# Fitting a nanobody to a helix and loop on a Bacillota HTH domain protein

The site on this HTH domain protein from Bacillota poses a problem of mixed chemistry. Charged, hydroxyl-bearing and aromatic side chains share a helix, and the adjoining loop offers backbone groups and small nonpolar surfaces. A binder has to cover the greasy parts without leaving buried polar groups short of partners.

Target sequence: MERKVLIKCRGKQSRPELAKKLGITPQMLGALERGDRTPSLALAKTIADYFGVTVDEIFFNQKRNDTCLKITESTKEVI

Starting nanobody (VHH): QVQLQESGGGLVEAGGSLRLSCLGSGLVSRIRAMGWFRQAPGKEREFVASISSARGFTNYADSVKGRFTISRDNAKNTVYLQMSSLKPEDTAVYYCAGRLSLYDFVWGQGTQVTVSS

Computed backbone of the complex, before any changes:
């Protein structure tokens, strides 16, 4: 099952760009986004920290239409 | 309850530098990232820079990369925005913001930065 919140938080950033910042491969990031792999606790915390959200929100939130909003609704870019 | 207080805004000549500060108080352990937004008259508020609470990941808007630096002093619960090579288009009200979760944010009152040429 796709992790839509994680995909939306990445937004316009490419997988290689984000993966480099997170210290993982683009292939691992893709697998996390597709739901093919479960992150370790340490990796889940690192990714949640990067986006300023909780682990539950980014890896276990299954609601559609969730988005990684900027701090203000007037900007649509990811923090 | 979390409160943010900005300081350091003012009038500066083009090419100059200015440092903004944002002090967090209250339940600051709830803050997962802090950052800066700005709003010029007649424009939408735009993202400037952010820093994450645990590892200190930084992000910058393209328009400020290489000129602005965000940093944090955890002991003081304070985030700084060092602005260098300022341009008239950087003129705006700068807001400190704290992200508590995916949809929950807190905001400061804003501080005016005016860059004259």
């Amino acid at each position: 099952m796709e992790r839509k919140v994680l995909i939306k938080c990445r937004g316009k950033q490419s997988r290689p760009e984000l993966a480099k910042k997170l210290g993982i491969t683009p292939q691992m990031l893709g697998a996390l986004e597709r739901g093919d792999r479960t992150p370790s606790l340490a990796l889940a915390k690192t990714i949640a920290d990067y986006f300023g959200v909780t682990v539950d929100e980014i890896f276990f939130n299954q609601k559609r239409n969730d988005t990684c909003l900027k701090i203000t609704e007037s900007t649509k870019e990811v923090i | 309850q979390v409160q943010l207080q900005e300081s350091g805004g003012g009038l500066v000549e083009a090419g100059g530098s200015l440092r903004l500060s944002c002090l967090g108080s209250g339940l600051v352990s709830r803050i997962r990232a802090m950052g800066w937004f700005r709003q010029a008259p007649g424009k939408e508020r735009e993202f400037v820079a952010s820093i994450s609470s645990a590892r200190g990941f930084t992000n910058y808007a393209d328009s400020v990369k290489g000129r602005f630096t965000i940093s944090r002093d955890n002991a003081k619960n304070t985030v700084y925005l060092q602005m260098s090579s300022l341009k008239p288009e950087d003129t705006a009200v700068y807001y400190c913001a704290g992200r508590l979760s995916l949809y929950d944010f807190v905001w400061g009152q804003g501080t005016q930065v005016t860059v004259s040429s």

All structures and binding effects here came from computation rather than measurement. Residues are numbered sequentially along each chain, not by an antibody scheme, and every swap is in the binder.

At the start, the binder's CDR2 lay along the target helix bearing Thr46, Asp49 and Tyr50. Arg32 in CDR1 covered the target's Gly52–Thr54 loop, while CDR3 reached its Val5, Phe51, Glu57 and Leu69. This design served as the first lead.

## 1. R55K/R99H

R55K/R99H was predicted to be strongly unfavorable for binding. In the current lead, Arg55 of CDR2 hydrogen-bonded to the target's Thr46 and packed against Thr46 and Asp49. Arg99 of CDR3 hydrogen-bonded to the backbone of the target's Phe51 and Leu69. Lysine keeps the charge but has a smaller polar head, and histidine has much less reach. The mutant had no reliable pose, and either swap could have been responsible.

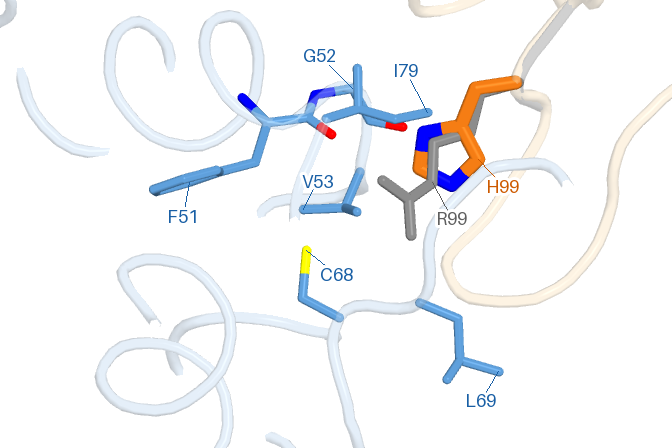
R99H near the target's Phe51, Gly52 and Leu69, overlaid on the earlier pose, with the old side chain gray, the new one orange and target residues blue. These views use one predicted model apiece and draw its polar contacts as dashes; a bond that most other predictions lack is treated as absent in the text.

## 2. A54R/Y103L/F105Y

The thing to know about A54R/Y103L/F105Y is that it strengthened the predicted interaction. In CDR2, Arg54 kept alanine's packing and backbone hydrogen bond with the target's Asp49. It also lay against Lys45 and hydrogen-bonded to that residue's backbone.

In CDR3, Leu103 gave up tyrosine's packing on the target's Leu69 and only brushed Glu57 and Thr67. Position 105 stayed peripheral, grazing Lys70 and Ile71 instead of Leu69. Arginine's extra reach along the helix was a plausible source of the gain, but no mutant isolated it. All three swaps were carried forward in the current lead.

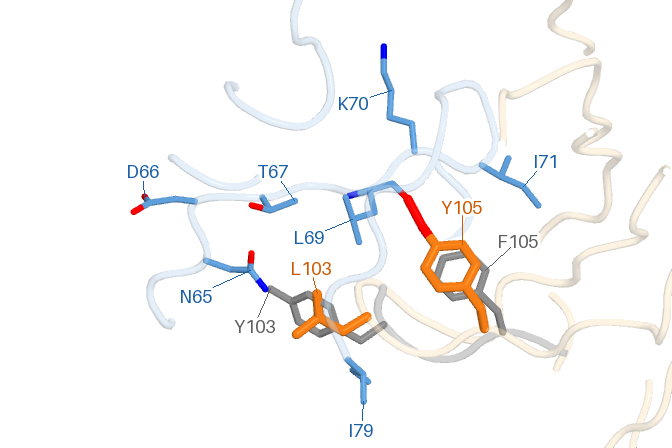
Y103L/F105Y beside the target's Thr67, Leu69, Lys70 and Ile71.

## 3. R55S

For R55S, the predicted call was sharply reduced binding. Serine kept the backbone hydrogen bond to the target's Asp49 and added another bond to it, but lost arginine's packing and hydrogen bond at Thr46. Elsewhere in the binder, Ser53 lost its backbone bond to Asp49, and Leu103 settled against the target's Ile71. The new contacts did not compensate, which suggested that serine was too short to cover Thr46.

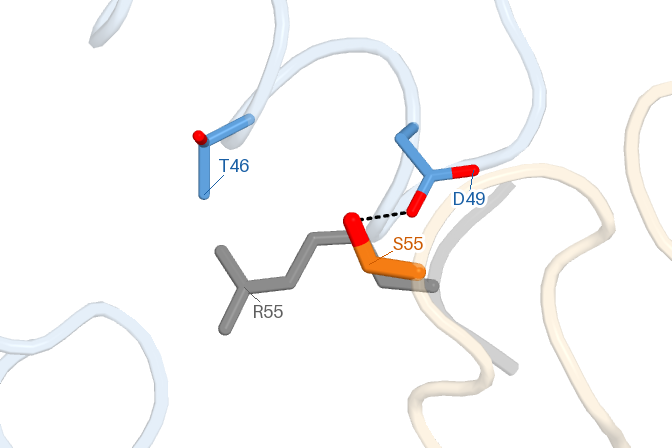
R55S beside the target's Thr46 and Asp49.

## 4. R32S/S50N/L102N

With R32S/S50N/L102N made, binding was expected to be far poorer. Arg32 of CDR1 had lain across the target's Gly52, Val53 and Thr54. Leu102 of CDR3 had packed against its Val5, Val53, Glu57 and Cys68, whereas the binder's Ser50, in CDR2, had no consistent partner. No dependable pose emerged. Shortening one packing side chain and making another polar probably removed useful buried surface, though the effects could not be separated.

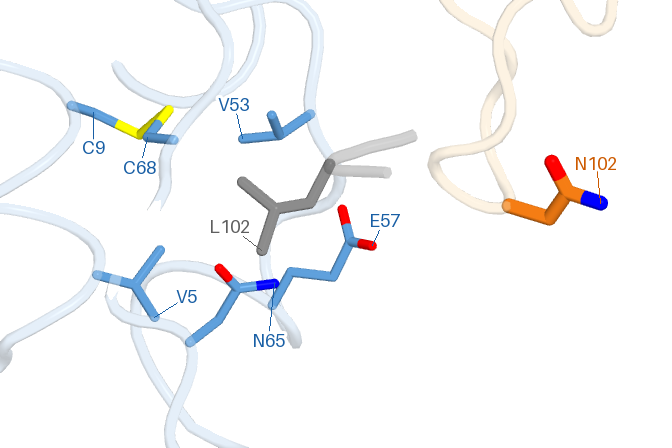
L102N, overlaid on the earlier pose, among the target's Val5, Val53, Glu57 and Cys68.

## 5. R54L/F57V/Y105F

When introduced into this binder, R54L/F57V/Y105F severely impaired modelled binding. Leucine cannot supply a side-chain hydrogen bond to the target's Lys45 backbone. Valine is much smaller than the Phe57 ring in CDR2, which had spanned the target's Thr46, Asp49 and Tyr50. The mutant could not be placed with confidence. The CDR2 swaps seemed likelier causes than Y105F, which restored a starting residue at the edge of the interface.

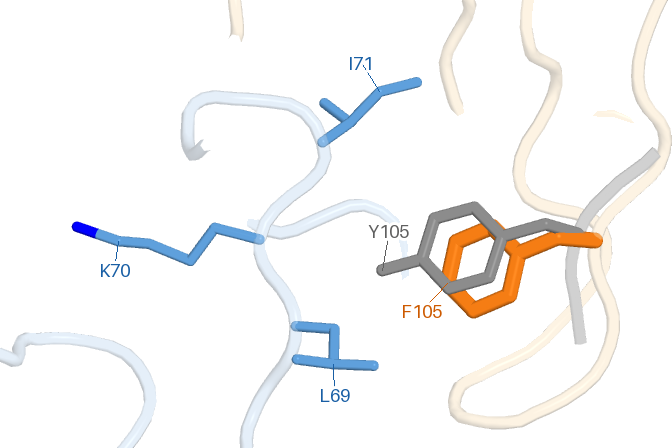
Y105F, overlaid on the earlier pose, near the target's Leu69, Lys70 and Ile71.

## 6. R32I/G35K/R54K

As for R32I/G35K/R54K, the mutant was predicted to bind much more loosely. Isoleucine replaced the long Arg32 over the target's Gly52–Thr54 loop with a short, branched group. Lysine replaced Arg54 beside the target's Lys45 and Asp49, and also added bulk and charge at CDR1 position 35, where glycine had made no regular contact. With no trustworthy pose, the cause stayed open, but retaining the charge at 54 was not enough to rescue this combination.

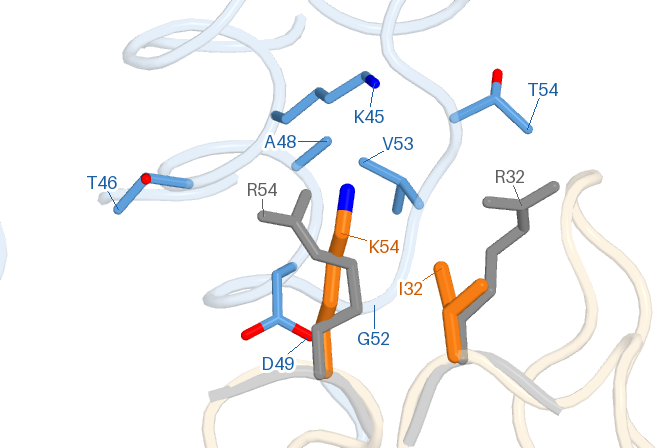
R32I/R54K, overlaid on the earlier pose, with the target's Lys45, Asp49 and Gly52–Thr54.

## 7. R55G/Y105F

R55G/Y105F was strongly unfavorable in the prediction. Glycine removed the side chain that had covered the target's Thr46 and may have loosened CDR2. Y105F removed only a hydroxyl from a residue skimming the target's Lys70 and Ile71. The pose was too uncertain to interpret, but the earlier R55S result made position 55 the main suspect.

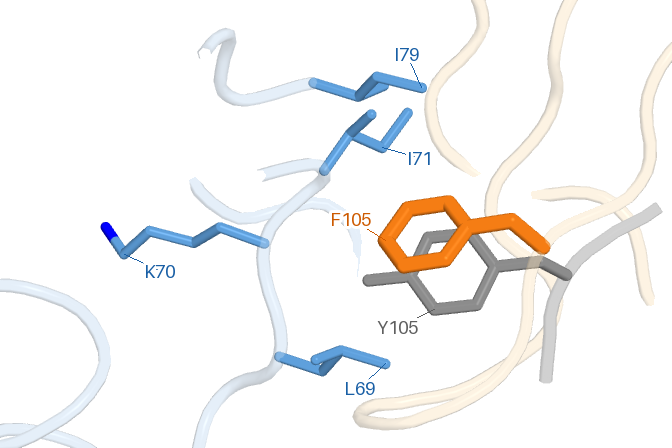
Y105F beside the target's Leu69, Lys70, Ile71 and Ile79.

## 8. A33S/F57M

The main point about A33S/F57M is that it greatly weakened the computed interaction. Ala33 of CDR1 had made only glancing contact with the target's Gly52, while the binder's Phe57 had rested on Thr46, Asp49 and Tyr50. No convincing pose remained. Methionine is hydrophobic but may be too flexible to stand in for a flat ring. That would fit the mutant containing F57V, although neither swap was tested alone.

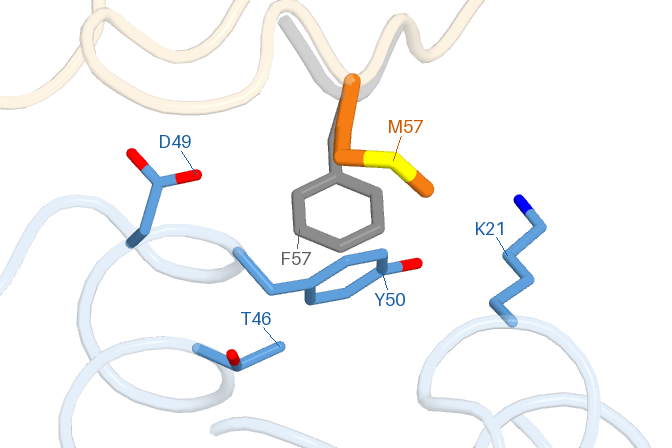
F57M, overlaid on the earlier pose, beside the target's Thr46, Asp49 and Tyr50.

## 9. R54N/R99N/Y105L

On R54N/R99N/Y105L, the predicted verdict was a large drop in binding. The binder's Arg54 and Arg99 had reached the target backbone at Lys45 and Phe51, respectively. Asparagine can donate hydrogen bonds too, but perhaps not over those distances. Leucine also replaced the lightly engaged Tyr105 ring. The mutant lacked a credible pose, so blame could not be assigned.

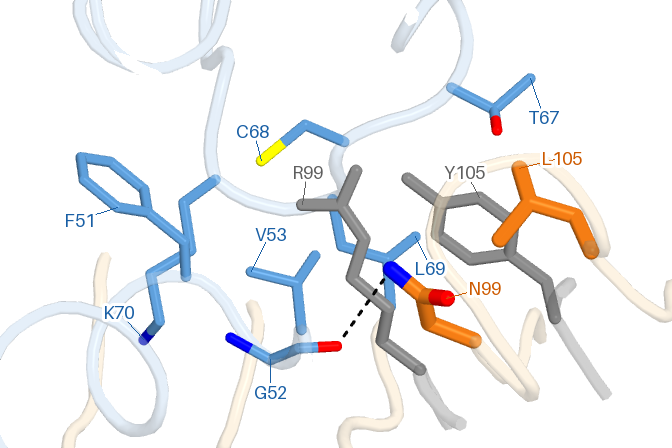
R99N/Y105L near the target's Phe51, Gly52, Leu69 and Lys70.

## 10. N59H/Y105R

Once N59H/Y105R was made, binding was likely to be much poorer. Asn59 of CDR2 had hydrogen-bonded to the target's Lys21 and Tyr50. Histidine kept the Tyr50 bond and packed on Tyr50 and Val78, but lost Lys21. The binder's Arg105 formed a salt bridge with the target's Glu77, and both packed against Ile79 and bonded to its backbone.

Meanwhile, the binder's Arg99 left the Phe51 backbone for that of Val78 and Ile79, and Arg32 lost its packing on Val53 and Thr54. Contacts with the target's C-terminal tail appeared to be a poor trade for those around the loop.

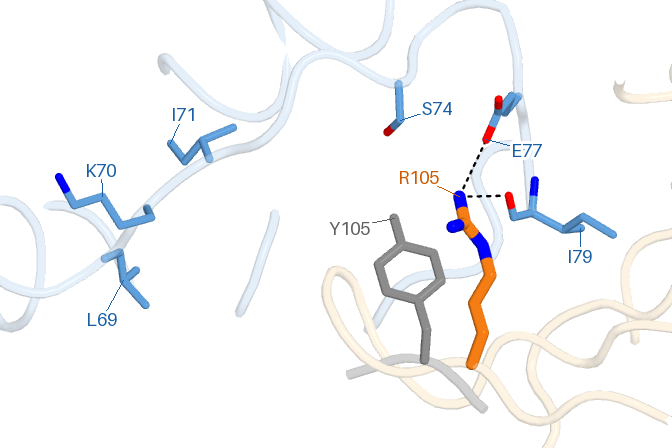
Y105R with the target's Lys70, Ile71, Glu77 and Ile79.

## 11. A33D/S52Y/R99S

Introducing A33D/S52Y/R99S heavily impaired predicted binding. The nanobody adopted a different pose, in which all three new residues touched the target's Ser40. Asp33 also bonded to the backbone of the target's Leu41 and Ala42, and Tyr52 packed on Ala42. Gone were the hydrogen bonds from Ser52 in CDR2 to the target's Asp49 and from Arg99 to Phe51. Tyrosine may have been too large for serine's place against the helix, though any of the swaps could have driven the move.

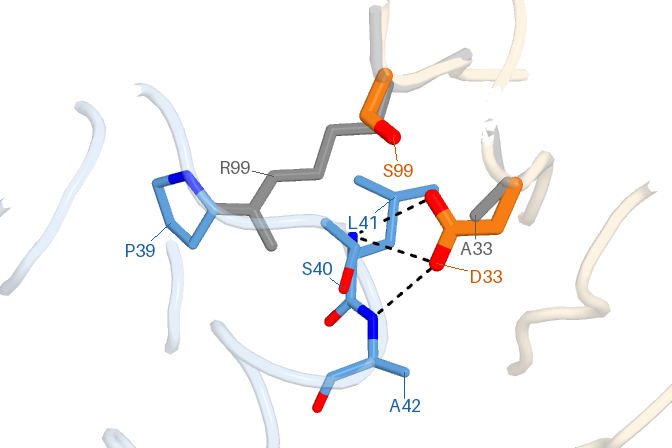
A33D/R99S near the target's Pro39, Ser40, Leu41 and Ala42, with the earlier binder overlaid on the mutant's pose.

## 12. R55L

Regarding R55L, the mutant was predicted to bind more tightly. Leucine lost arginine's hydrogen bond to the target's Thr46, but packed on both Thr46 and Asp49 and kept the backbone bond to Asp49. The binder's Ser53 lost its backbone bond to Asp49, just as with R55S, so that loss did not distinguish the two outcomes.

Taken together, these single swaps suggested that position 55 needed nonpolar bulk over Thr46 more than charge or a side-chain hydrogen bond. Glycine lacked that bulk, and lysine could not be judged apart from R99H. R55L joined the current lead.

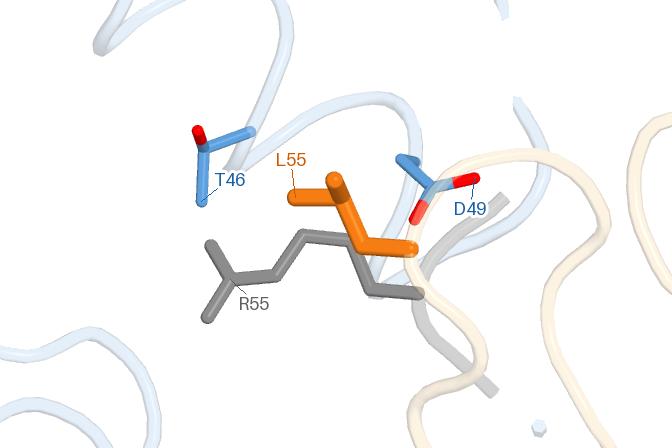
R55L beside the target's Thr46 and Asp49.

## 13. S52P/S101D/Y105G

S52P/S101D/Y105G was computed to be highly unfavorable. Proline removed the Ser52 hydroxyl, the likely partner for the target's Asp49, and constrained the CDR2 backbone. Aspartate put a negative charge at CDR3 position 101, where serine had grazed the target's Glu57. Glycine removed the Tyr105 ring, which by then packed on the target's Ile71. Each was a plausible liability, and no well-defined pose was available to tell them apart.

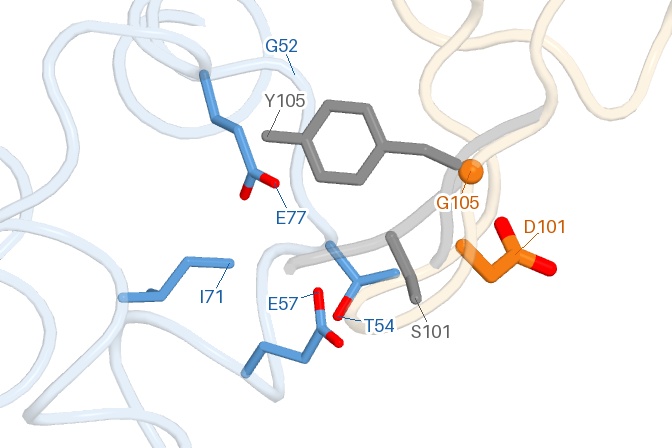
S101D/Y105G, overlaid on the earlier pose, near the target's Gly52, Glu57 and Ile71.

## 14. R54W/S101Y

What mattered about R54W/S101Y was that it weakened the predicted interaction a great deal. Rigid tryptophan replaced the flexible arginine that had followed the target's Lys45 and Asp49. Tyrosine replaced a small serine lying close to its Gly52, Val53 and Glu57. Either ring might have crowded the interface, but the modelled pose was too unreliable to show this.

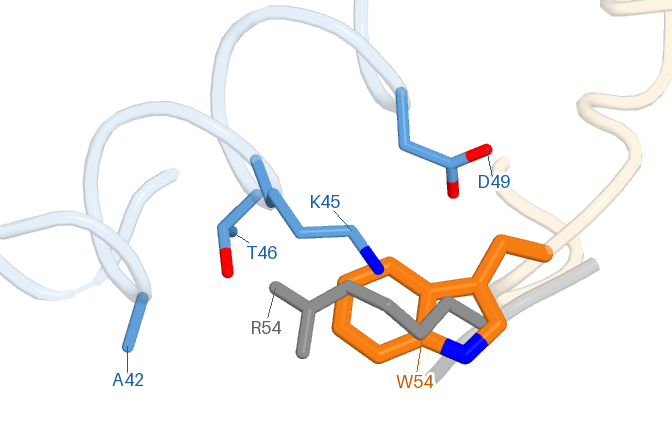
R54W beside the target's Ala42, Lys45, Thr46 and Asp49.

## 15. A33M/G35I

For A33M/G35I, the prediction was enhanced binding. In the current lead, Ala33 had packed against the target's Ile79. The pose shifted, and Met33 instead packed on the target's Phe51 and Gly52, where the helix turns into the loop. A flexible, nonpolar side chain plausibly suited that corner.

The binder's Ile35, like the glycine before it, had no lasting target contact, so the contacts did not explain any part it played. Neither swap was tested alone, and both were carried forward.

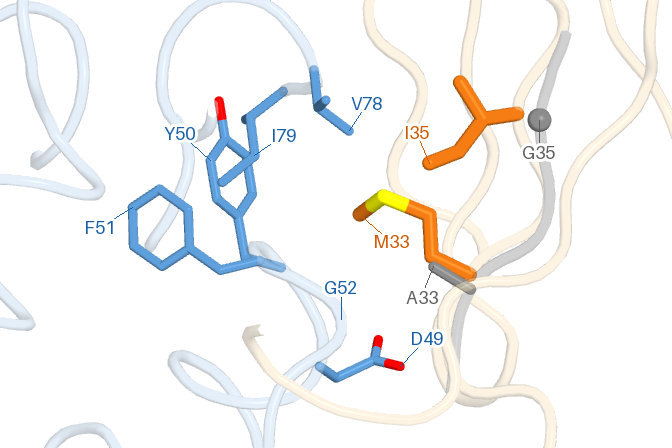
A33M/G35I with the target's Phe51, Gly52, Val78 and Ile79.

## 16. R99E/L102Q

With R99E/L102Q in place, binding was expected to be far poorer. Glutamate reversed Arg99's charge and could not donate its hydrogen bond to the target's Phe51 backbone. Glutamine put a polar amide where Leu102 had packed on the target's Val5, Val53 and Glu57. No secure pose was found. The result resembled those of earlier mutants altered at either position, without isolating a cause.

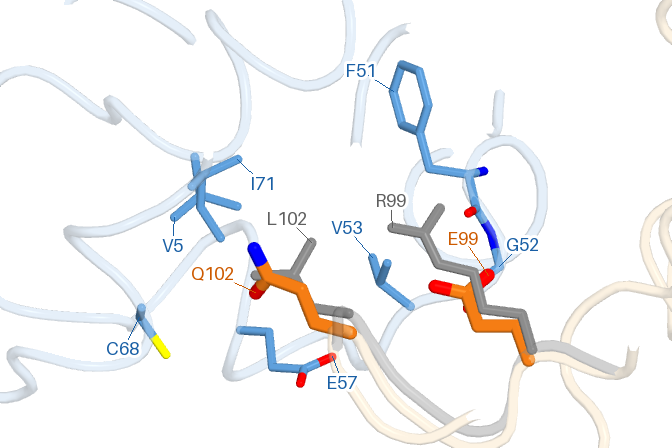
R99E/L102Q, overlaid on the earlier pose, with the target's Val5, Phe51, Val53 and Glu57.

## The resulting design

The best design was the mutant from trial 15, carrying A33M/G35I/A54R/R55L/Y103L/F105Y relative to the start. Its predicted binding was far better than that of the starting nanobody, and its interface was modelled with confidence.

Final sequence: QVQLQESGGGLVEAGGSLRLSCLGSGLVSRIRMMIWFRQAPGKEREFVASISSRLGFTNYADSVKGRFTISRDNAKNTVYLQMSSLKPEDTAVYYCAGRLSLLDYVWGQGTQVTVSS

In this pose, the binder's Tyr105 and framework residues Phe37 and Phe47 packed on the target's Val78. Arg54 still lay against the target's Lys45 and Asp49 but no longer hydrogen-bonded to the Lys45 backbone.

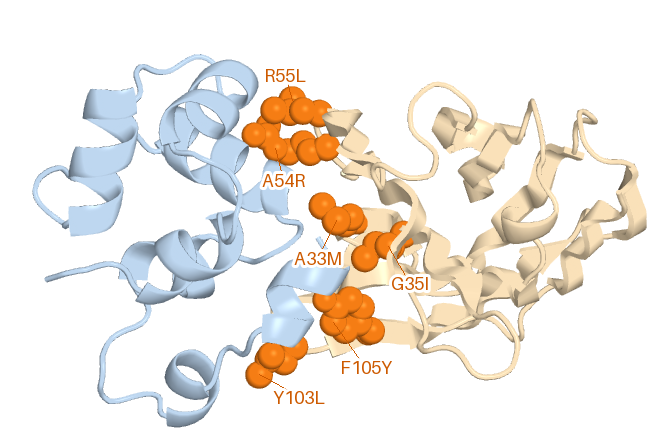
The whole final complex, with the target pale blue, the binder pale orange and side chains that differ from the start shown as orange spheres.

## What this target wants

Along the target's Lys45–Tyr50 stretch, the predictions favor a closely fitted CDR2. That means a small hydrogen-bonding serine at binder position 52, a long arginine at 54, a nonpolar leucine at 55 and an aromatic ring at 57. Asn59 supplies hydrogen bonds to the target's Lys21 and Tyr50.

Around the target's Phe51–Thr54 turn, they favor long side chains: Arg32 and Met33 for packing, the latter introduced with Ile35, and Arg99 for reaching the backbone. Binder position 102 appears to need a hydrophobic group against the target's Val5 and Val53. Only the preference at 55 rests on single swaps, and the rest are inferred from contacts and combined changes.

The predictions argue against a very small residue at binder position 55 and, less firmly, against shortening 32 or 99, placing proline or a large ring at 52, or removing the ring at 57. They also disfavored mutants with acid or bulk at 101, a polar amide at 102, or new bonds to the target's tail gained at the expense of the helix and loop.